Side-chain requirements of a minibinder against a bacterial DUF2703 domain-containing protein

The target is a bacterial DUF2703 domain-containing protein, or possibly one domain of it: MIGEKGMNNVSHNTKSESNKSLSQIVVDLLYLDLSVCTRCKGTESSLEDSLNEVLALLNNTGKAVQLNKIHIESEEDAIKHRFISSPTIRVNGKDIQMEVKENHCSTCSSLTEGASVDCRIWLYKGREWSVPPKEMIINAILGEIYHPQEKLEAREYIMPDNLMEYFQKKDKLCANVSESHNHCCESSCCE

The starting design is a 64-residue minibinder: QSEAREFIRRFLRAAKNLSEEDAAYLYASRLKYLKKMNFGGSKKKFKKLLKKKYKKLLKKKKKN

Modelled complex:
Amino acid sequence: MIGEKGMNNVSHNTKSESNKSLSQIVVDLLYLDLSVCTRCKGTESSLEDSLNEVLALLNNTGKAVQLNKIHIESEEDAIKHRFISSPTIRVNGKDIQMEVKENHCSTCSSLTEGASVDCRIWLYKGREWSVPPKEMIINAILGEIYHPQEKLEAREYIMPDNLMEYFQKKDKLCANVSESHNHCCESSCCE
Amino acid sequence: QSEAREFIRRFLRAAKNLSEEDAAYLYASRLKYLKKMNFGGSKKKFKKLLKKKYKKLLKKKKKN
Repeated sequence: MIGEKGMNNVSHNTKSESNKSLSQIVVDLLYLDLSVCTRCKGTESSLEDSLNEVLALLNNTGKAVQLNKIHIESEEDAIKHRFISSPTIRVNGKDIQMEVKENHCSTCSSLTEGASVDCRIWLYKGREWSVPPKEMIINAILGEIYHPQEKLEAREYIMPDNLMEYFQKKDKLCANVSESHNHCCESSCCE
Repeated sequence: QSEAREFIRRFLRAAKNLSEEDAAYLYASRLKYLKKMNFGGSKKKFKKLLKKKYKKLLKKKKKN
């Protein structure tokens, strides 16, 4: 039951594009940067590897997986997604780690020369990790699928000071460019 | 002083595209951050101006 034609005959692959309500597991990666931030890029790689390891199991049990990579480019984006810390991983809208712990992230901080940008520290099995271990990610996905928890109560959102400062400085760079030409920033780097 | 005024202008630009609920969260975040900024004696004036502009923006959103 492992042939390529079996995978091609699974209608979940073709339906996942047009029908997200059918037994679909939504995984979201939210981030400030995936180009120069090594911790965020490492997190993306760990997540993709984790999904690859469980994909056949999920497909064979009637589940489809959708991975969304959500670039947080503005205060508007951060508030709309209730974004607190870079990077964030959510399974069906629930953070895999609700506790937020951060430390200085030198590669993300290079995105704006005046902003101190912190990256999420992952807490797993009594240790701190700069990139979440695959075990942590896989267990979070399987736990949501087979023992789904109720939706967490909405909490008041206050944008962290380091993100407020980051976007304020980024907006200054974009404002200067926008006043001369409208060629910067909502979809690309200000430089 | 001009930094505080640009802070308010950037808030209004971002909040224009948000729902009323999300604009409220941004406003609360801006108030918190503004309290931590070291202005001269103008901080109270900028807080009042921010509040005034926010209320005006809310009225525009309810009309739309």

The site on the target combines two stretches. One holds the helical residues E75, E76, I79 and K80 and the loop residue R82. The other runs from a loop, R155 to M159, into the helical residues D161, M164, E165, F167, Q168 and D171. The starting binder meets this surface mainly through its second helix. Throughout, residues numbered above 64 belong to the target and all others to the binder. All structures and binding outcomes described here come from computation, not from measurement.

1. The first mutant combines Q1N and Y33R. In the starting design, Q1 has no lasting contact with the target, while Y33, on helix 2, rests against target D161 and M164. The pair is expected to enhance affinity and becomes the current lead. The binder shifts, and R33 forms salt bridges with E75 and D171 while lying against M164 and Q168. N1 stays uninvolved, so a positive charge among the target's carboxylates is the likelier cause, although neither mutation is tested alone.

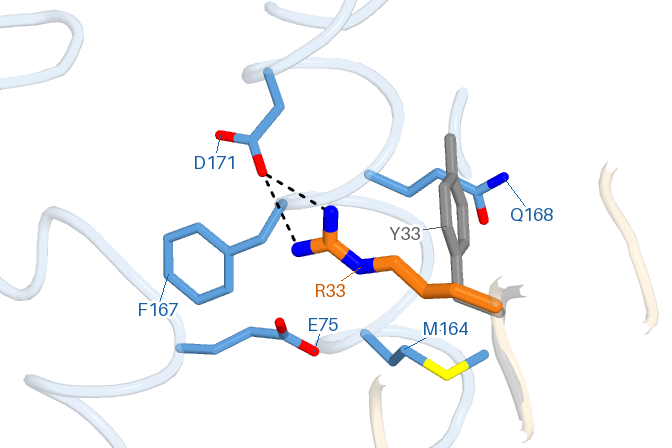
Y33R near target E75, M164, Q168 and D171, with the old binder laid onto the new pose, the old side chain in gray, the new one in orange and target residues in blue. Only one of the repeated predictions is pictured each time, with dashes for its possible hydrogen bonds; some don't hold up in repeat predictions, and the text doesn't count them.

2. Y25V replaces a helix 2 tyrosine that touches target I79, R82 and Y157. This mutation is expected to reduce affinity and is not kept. Valine reaches only Y157, the pose moves, and binder E21 loses its salt bridge with R82. A short, branched side chain probably cannot span the gap between the two stretches of the site.

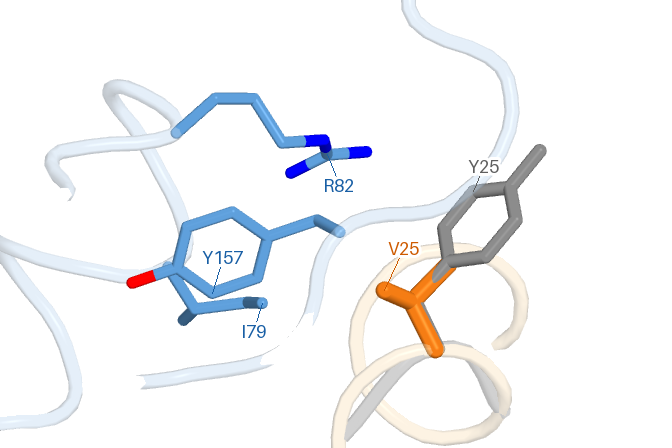
Y25V with target I79, R82 and Y157, the old binder superimposed on the new pose.

3. L26S and K32R both alter helix 2, where L26 lies against target E75 and I79, and K32 pairs with D161 and touches M164. A large reduction in affinity is expected, so the current lead stands. In a shifted pose, S26 forms a hydrogen bond with E76, and R32 only grazes I158. Placing a polar hydroxyl near I79 or losing the D161 salt bridge could each be costly, but their effects cannot be separated.

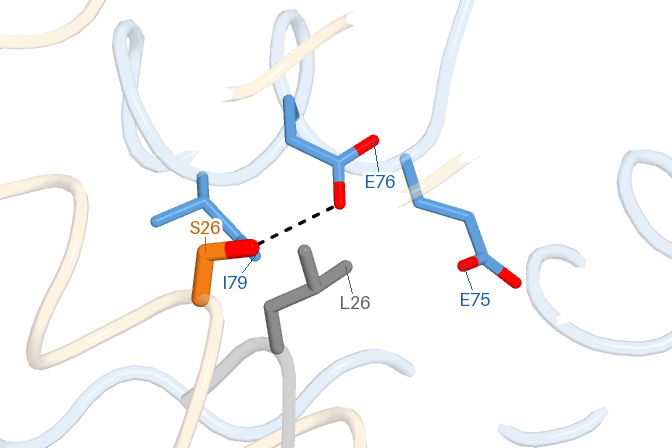
L26S with target E75, E76 and I79.

4. E3Q, in helix 1, is paired with M37F, in a loop. E3 makes only glancing contact with target K172, as does M37 with Q168. The mutant is expected to reduce affinity sharply and is set aside. It has no reliably modelled pose, and the faint original contacts do not explain so large an effect.

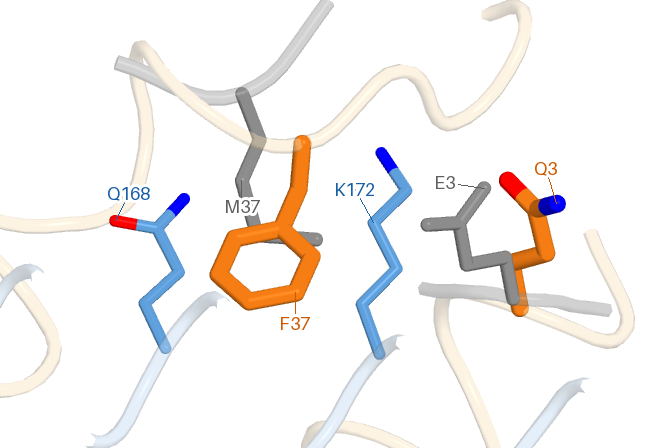
M37F and E3Q with target Q168 and K172, the mutant laid onto the earlier design's pose.

5. R30Y exchanges a helix 2 arginine that forms a salt bridge with target E75. The change is expected to enhance affinity and joins the current lead. Y30 forms a hydrogen bond with E75 and lies against both E75 and M164. As the pose adjusts, binder R10 gains a salt bridge with E75 and contact with Q168. Tyrosine seems to suit this mixed patch by offering a hydroxyl to the carboxylate and a ring to the methionine, while R10 takes over the charge pairing.

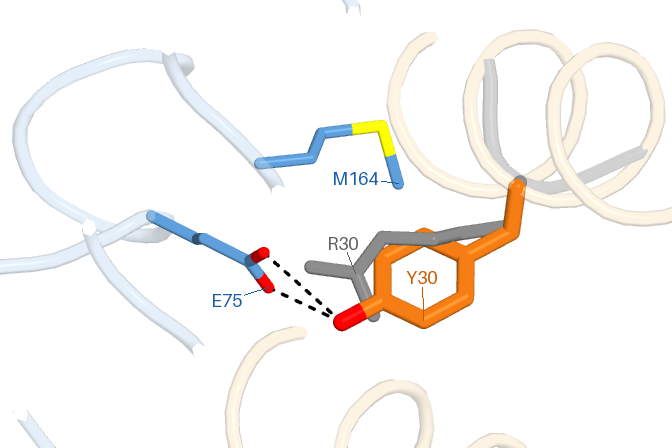
R30Y with target E75 and M164, the old binder superimposed on the new pose.

6. A14V and N17K modify helix 1, where A14 just brushes target E75 and E76, and N17 just brushes E76 and K80. Together they are expected to enhance affinity, and both are carried forward. V14 now sits against E75 and E76, K17 lies along E76, and binder K32 gains contact with I158. The larger side chains plausibly fill out a loose edge of the interface, though the share of each is unknown.

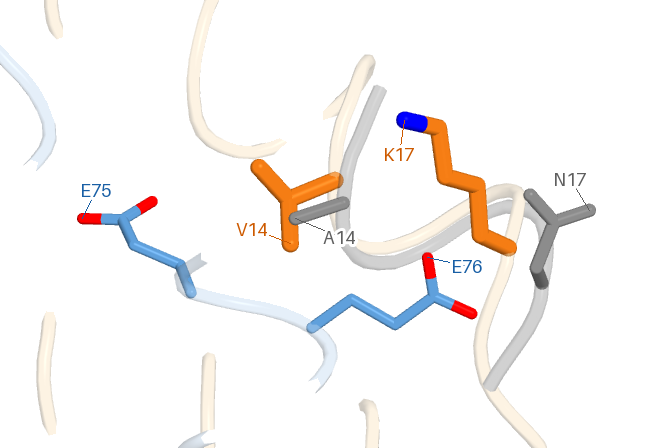
A14V and N17K with target E75 and E76.

7. V14Y puts an aromatic ring in place of the valine that contacts target E75 and E76. Reduced affinity is expected, and valine stays. Y14 keeps both contacts and adds a hydrogen bond with D171, while binder K32 loses I158 and Y25 gains E156. These contacts do not readily account for the loss, but the ring may be too bulky to fit without strain.

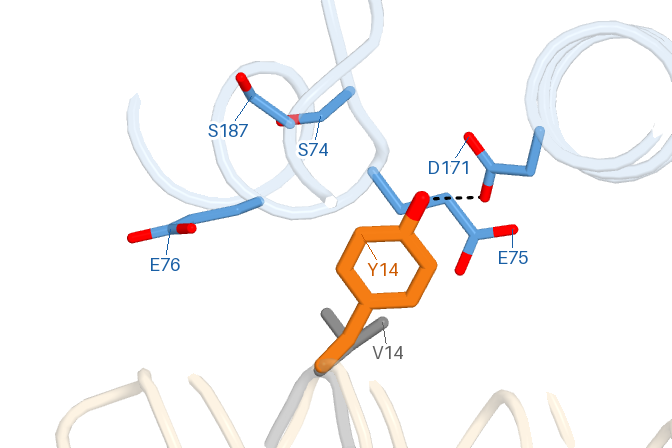
V14Y with target S74, E75, E76, D171 and S187.

8. R10E and L26A are made together. R10, on helix 1, forms salt bridges with target E75 and D171 and touches Q168, while L26 rests on I79. This mutant is expected to reduce affinity greatly, and the current lead is unchanged. No dependable pose emerges. A glutamate between two target carboxylates should be repelled, which makes R10E the likelier cause, though this pair alone cannot establish it.

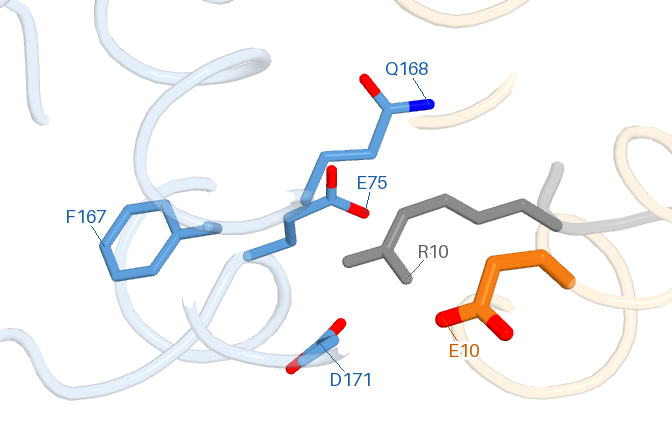
R10E with target E75, F167, Q168 and D171.

9. R33K swaps one basic residue for another. In the current lead, R33 has come to pair with target D161 and still touches M164. Expected affinity is about the same, so arginine is retained. K33 keeps the M164 contact and forms a salt bridge with E165 instead. With several acidic partners within reach, either long, positive side chain appears to serve.

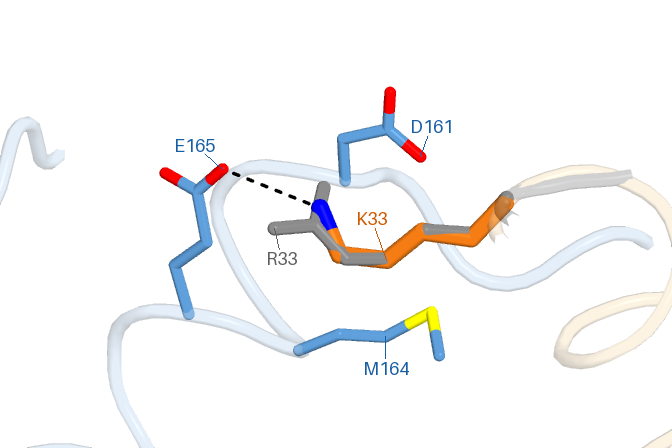
R33K with target D161, M164 and E165.

10. L26A, now made alone, shortens the leucine that rests on target I79. It is expected to enhance affinity and enters the current lead. A26 scarcely reaches I79, while binder K17 gains a salt bridge with E76. A small, nonpolar residue that favors helices may let its neighbors settle more comfortably, whereas serine offers the small size without the other two properties. The result also points to R10E as the source of the loss in mutant 8.

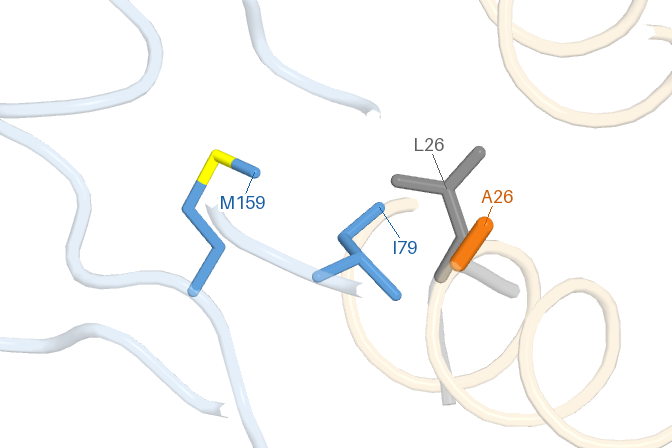
L26A with target I79 and M159.

11. E21K and A28R add positive charge to helix 2. E21 forms a salt bridge with target R82, and A28 lightly touches I158. Little change in affinity is expected, and neither mutation is adopted. K21 brings a like charge close to R82, while R28 gains a salt bridge with E156. The two effects might cancel, or both might simply be small.

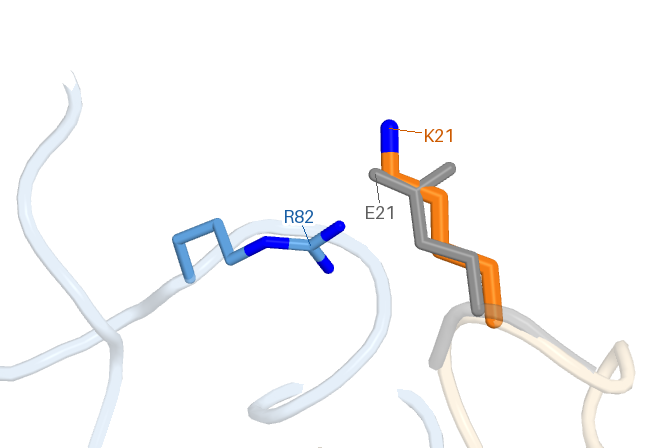
E21K with target R82.

12. Y25K replaces the tyrosine that now lies against target R82, E156 and Y157. The mutation is expected to leave affinity much as it is, and tyrosine remains. K25 contacts I79 and Y157 with its charge near R82, which loses its salt bridges to binder E21 and D22, while D22 gains contact with K80. Lysine's long aliphatic stem may stand in for the ring in a way that valine cannot. The R82 salt bridges appear dispensable in this setting.

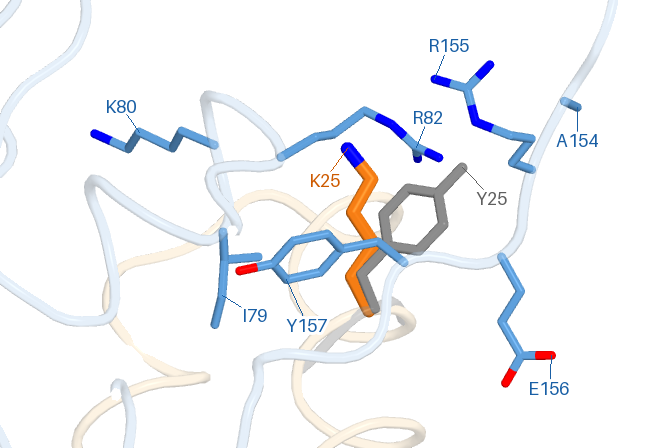
Y25K with target I79, K80, R82 and A154 to Y157.

13. A28R is next combined with F46A. A28 makes only slight contact with target I158, and F46, in helix 3, has no consistent contact with the target. No appreciable change in affinity is expected, and the current lead stands. R28 again pairs with E156, while A46 stays out of the interface. That salt bridge has now appeared twice without a net benefit, which suggests that it is worth little, perhaps because water competes for both charges.

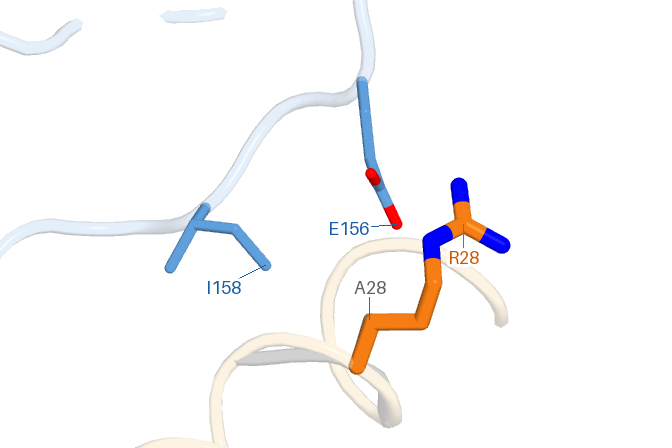
A28R with target E156 and I158, the old binder superimposed on the new pose.

14. E6A, in helix 1, and K60L, in helix 3, replace charged residues that have no stable partner on the target. Affinity is expected to hold roughly steady, and the pair is not kept. Neither new side chain engages the target, which probably explains the indifference.

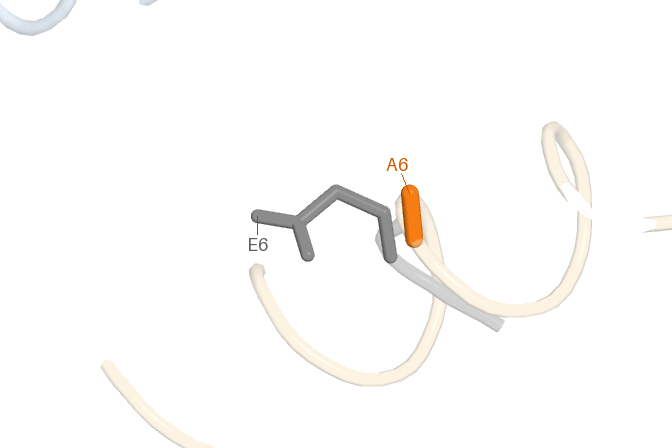
E6A, with no target residue close enough to be drawn.

15. R10D changes the arginine that bridges target E75 and D171, touches Q168 and now also forms a hydrogen bond with the backbone of F167. The mutation is expected to reduce affinity severely and is discarded. The mutant cannot be placed on the target with confidence. This single change supports the reading of mutant 8: an acidic residue here probably both dismantles a network of contacts and repels the carboxylates on either side.

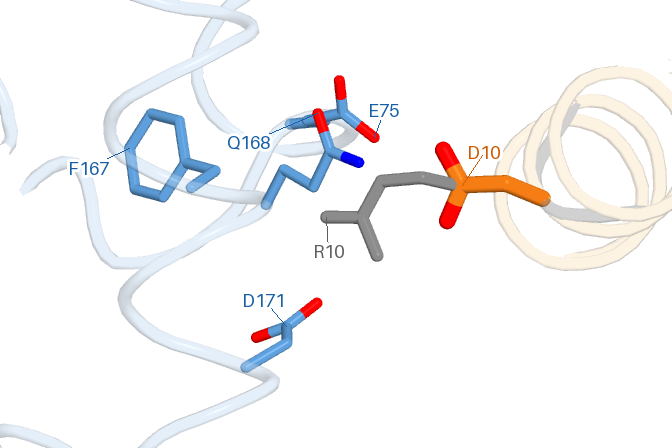
R10D with target E75, F167, Q168 and D171, the mutant laid onto the earlier design's pose.

16. Y25E and R33H alter two positions on helix 2. Y25 lies against target R82, E156 and Y157, while R33 touches M164 and now forms salt bridges with both D161 and E165. The combination is expected to reduce affinity and is not carried forward. E25 pairs with R82 in place of binder E21 and D22, but gives up the tyrosine's packing. H33 keeps M164 and forms hydrogen bonds with D161 and the backbone of M159, but makes no salt bridge. Lost packing at position 25, lost charge at position 33, or both may be responsible.

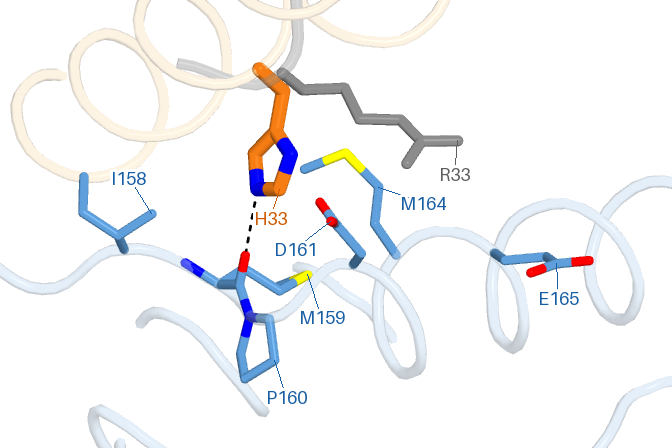
R33H with target I158, M159, P160, D161, M164 and E165.

The best design overall is mutant 10, which carries Q1N, A14V, N17K, L26A, R30Y and Y33R and is predicted to bind far more strongly than the starting design. Its sequence is: NSEAREFIRRFLRVAKKLSEEDAAYAYASYLKRLKKMNFGGSKKKFKKLLKKKYKKLLKKKKKN

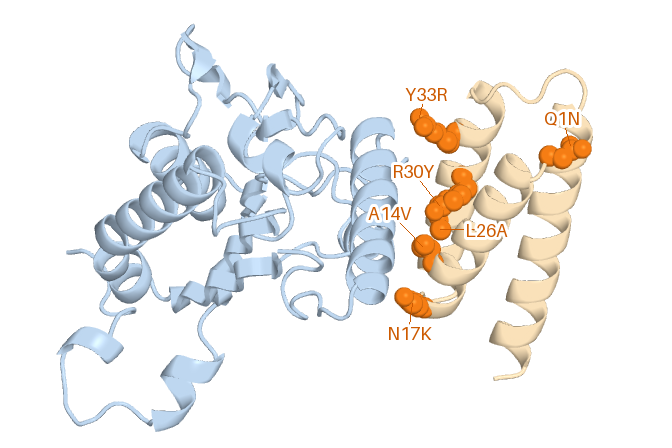
The whole final complex, with the target in pale blue, the binder in pale orange and the side chains that differ from the start as orange spheres.

The predictions favor a binder that meets the target's acidic residues with long, positive side chains while covering the nonpolar surface beside them. On helix 1, they favor arginine at position 10, linking target E75 and D171, and the pairing of a compact valine at 14 with a lysine at 17 against E75 and E76. On helix 2, they favor tyrosine at 30 between E75 and M164, arginine or lysine at 33 beside D161, M164 and E165, and alanine over leucine at 26. Position 25 does best with a long side chain that lies against Y157, whether tyrosine or lysine. Binder L18, S29, K32 and K36 also contact the target in the model, but none is varied alone.

The predictions argue most strongly against negative charge at position 10, and also against tyrosine at 14 and valine at 25. The combinations L26S with K32R, E3Q with M37F, and Y25E with R33H are disfavored as pairs. Adding a salt bridge to target E156, or changing binder positions 6, 46 and 60, brings no predicted gain in the combinations tried.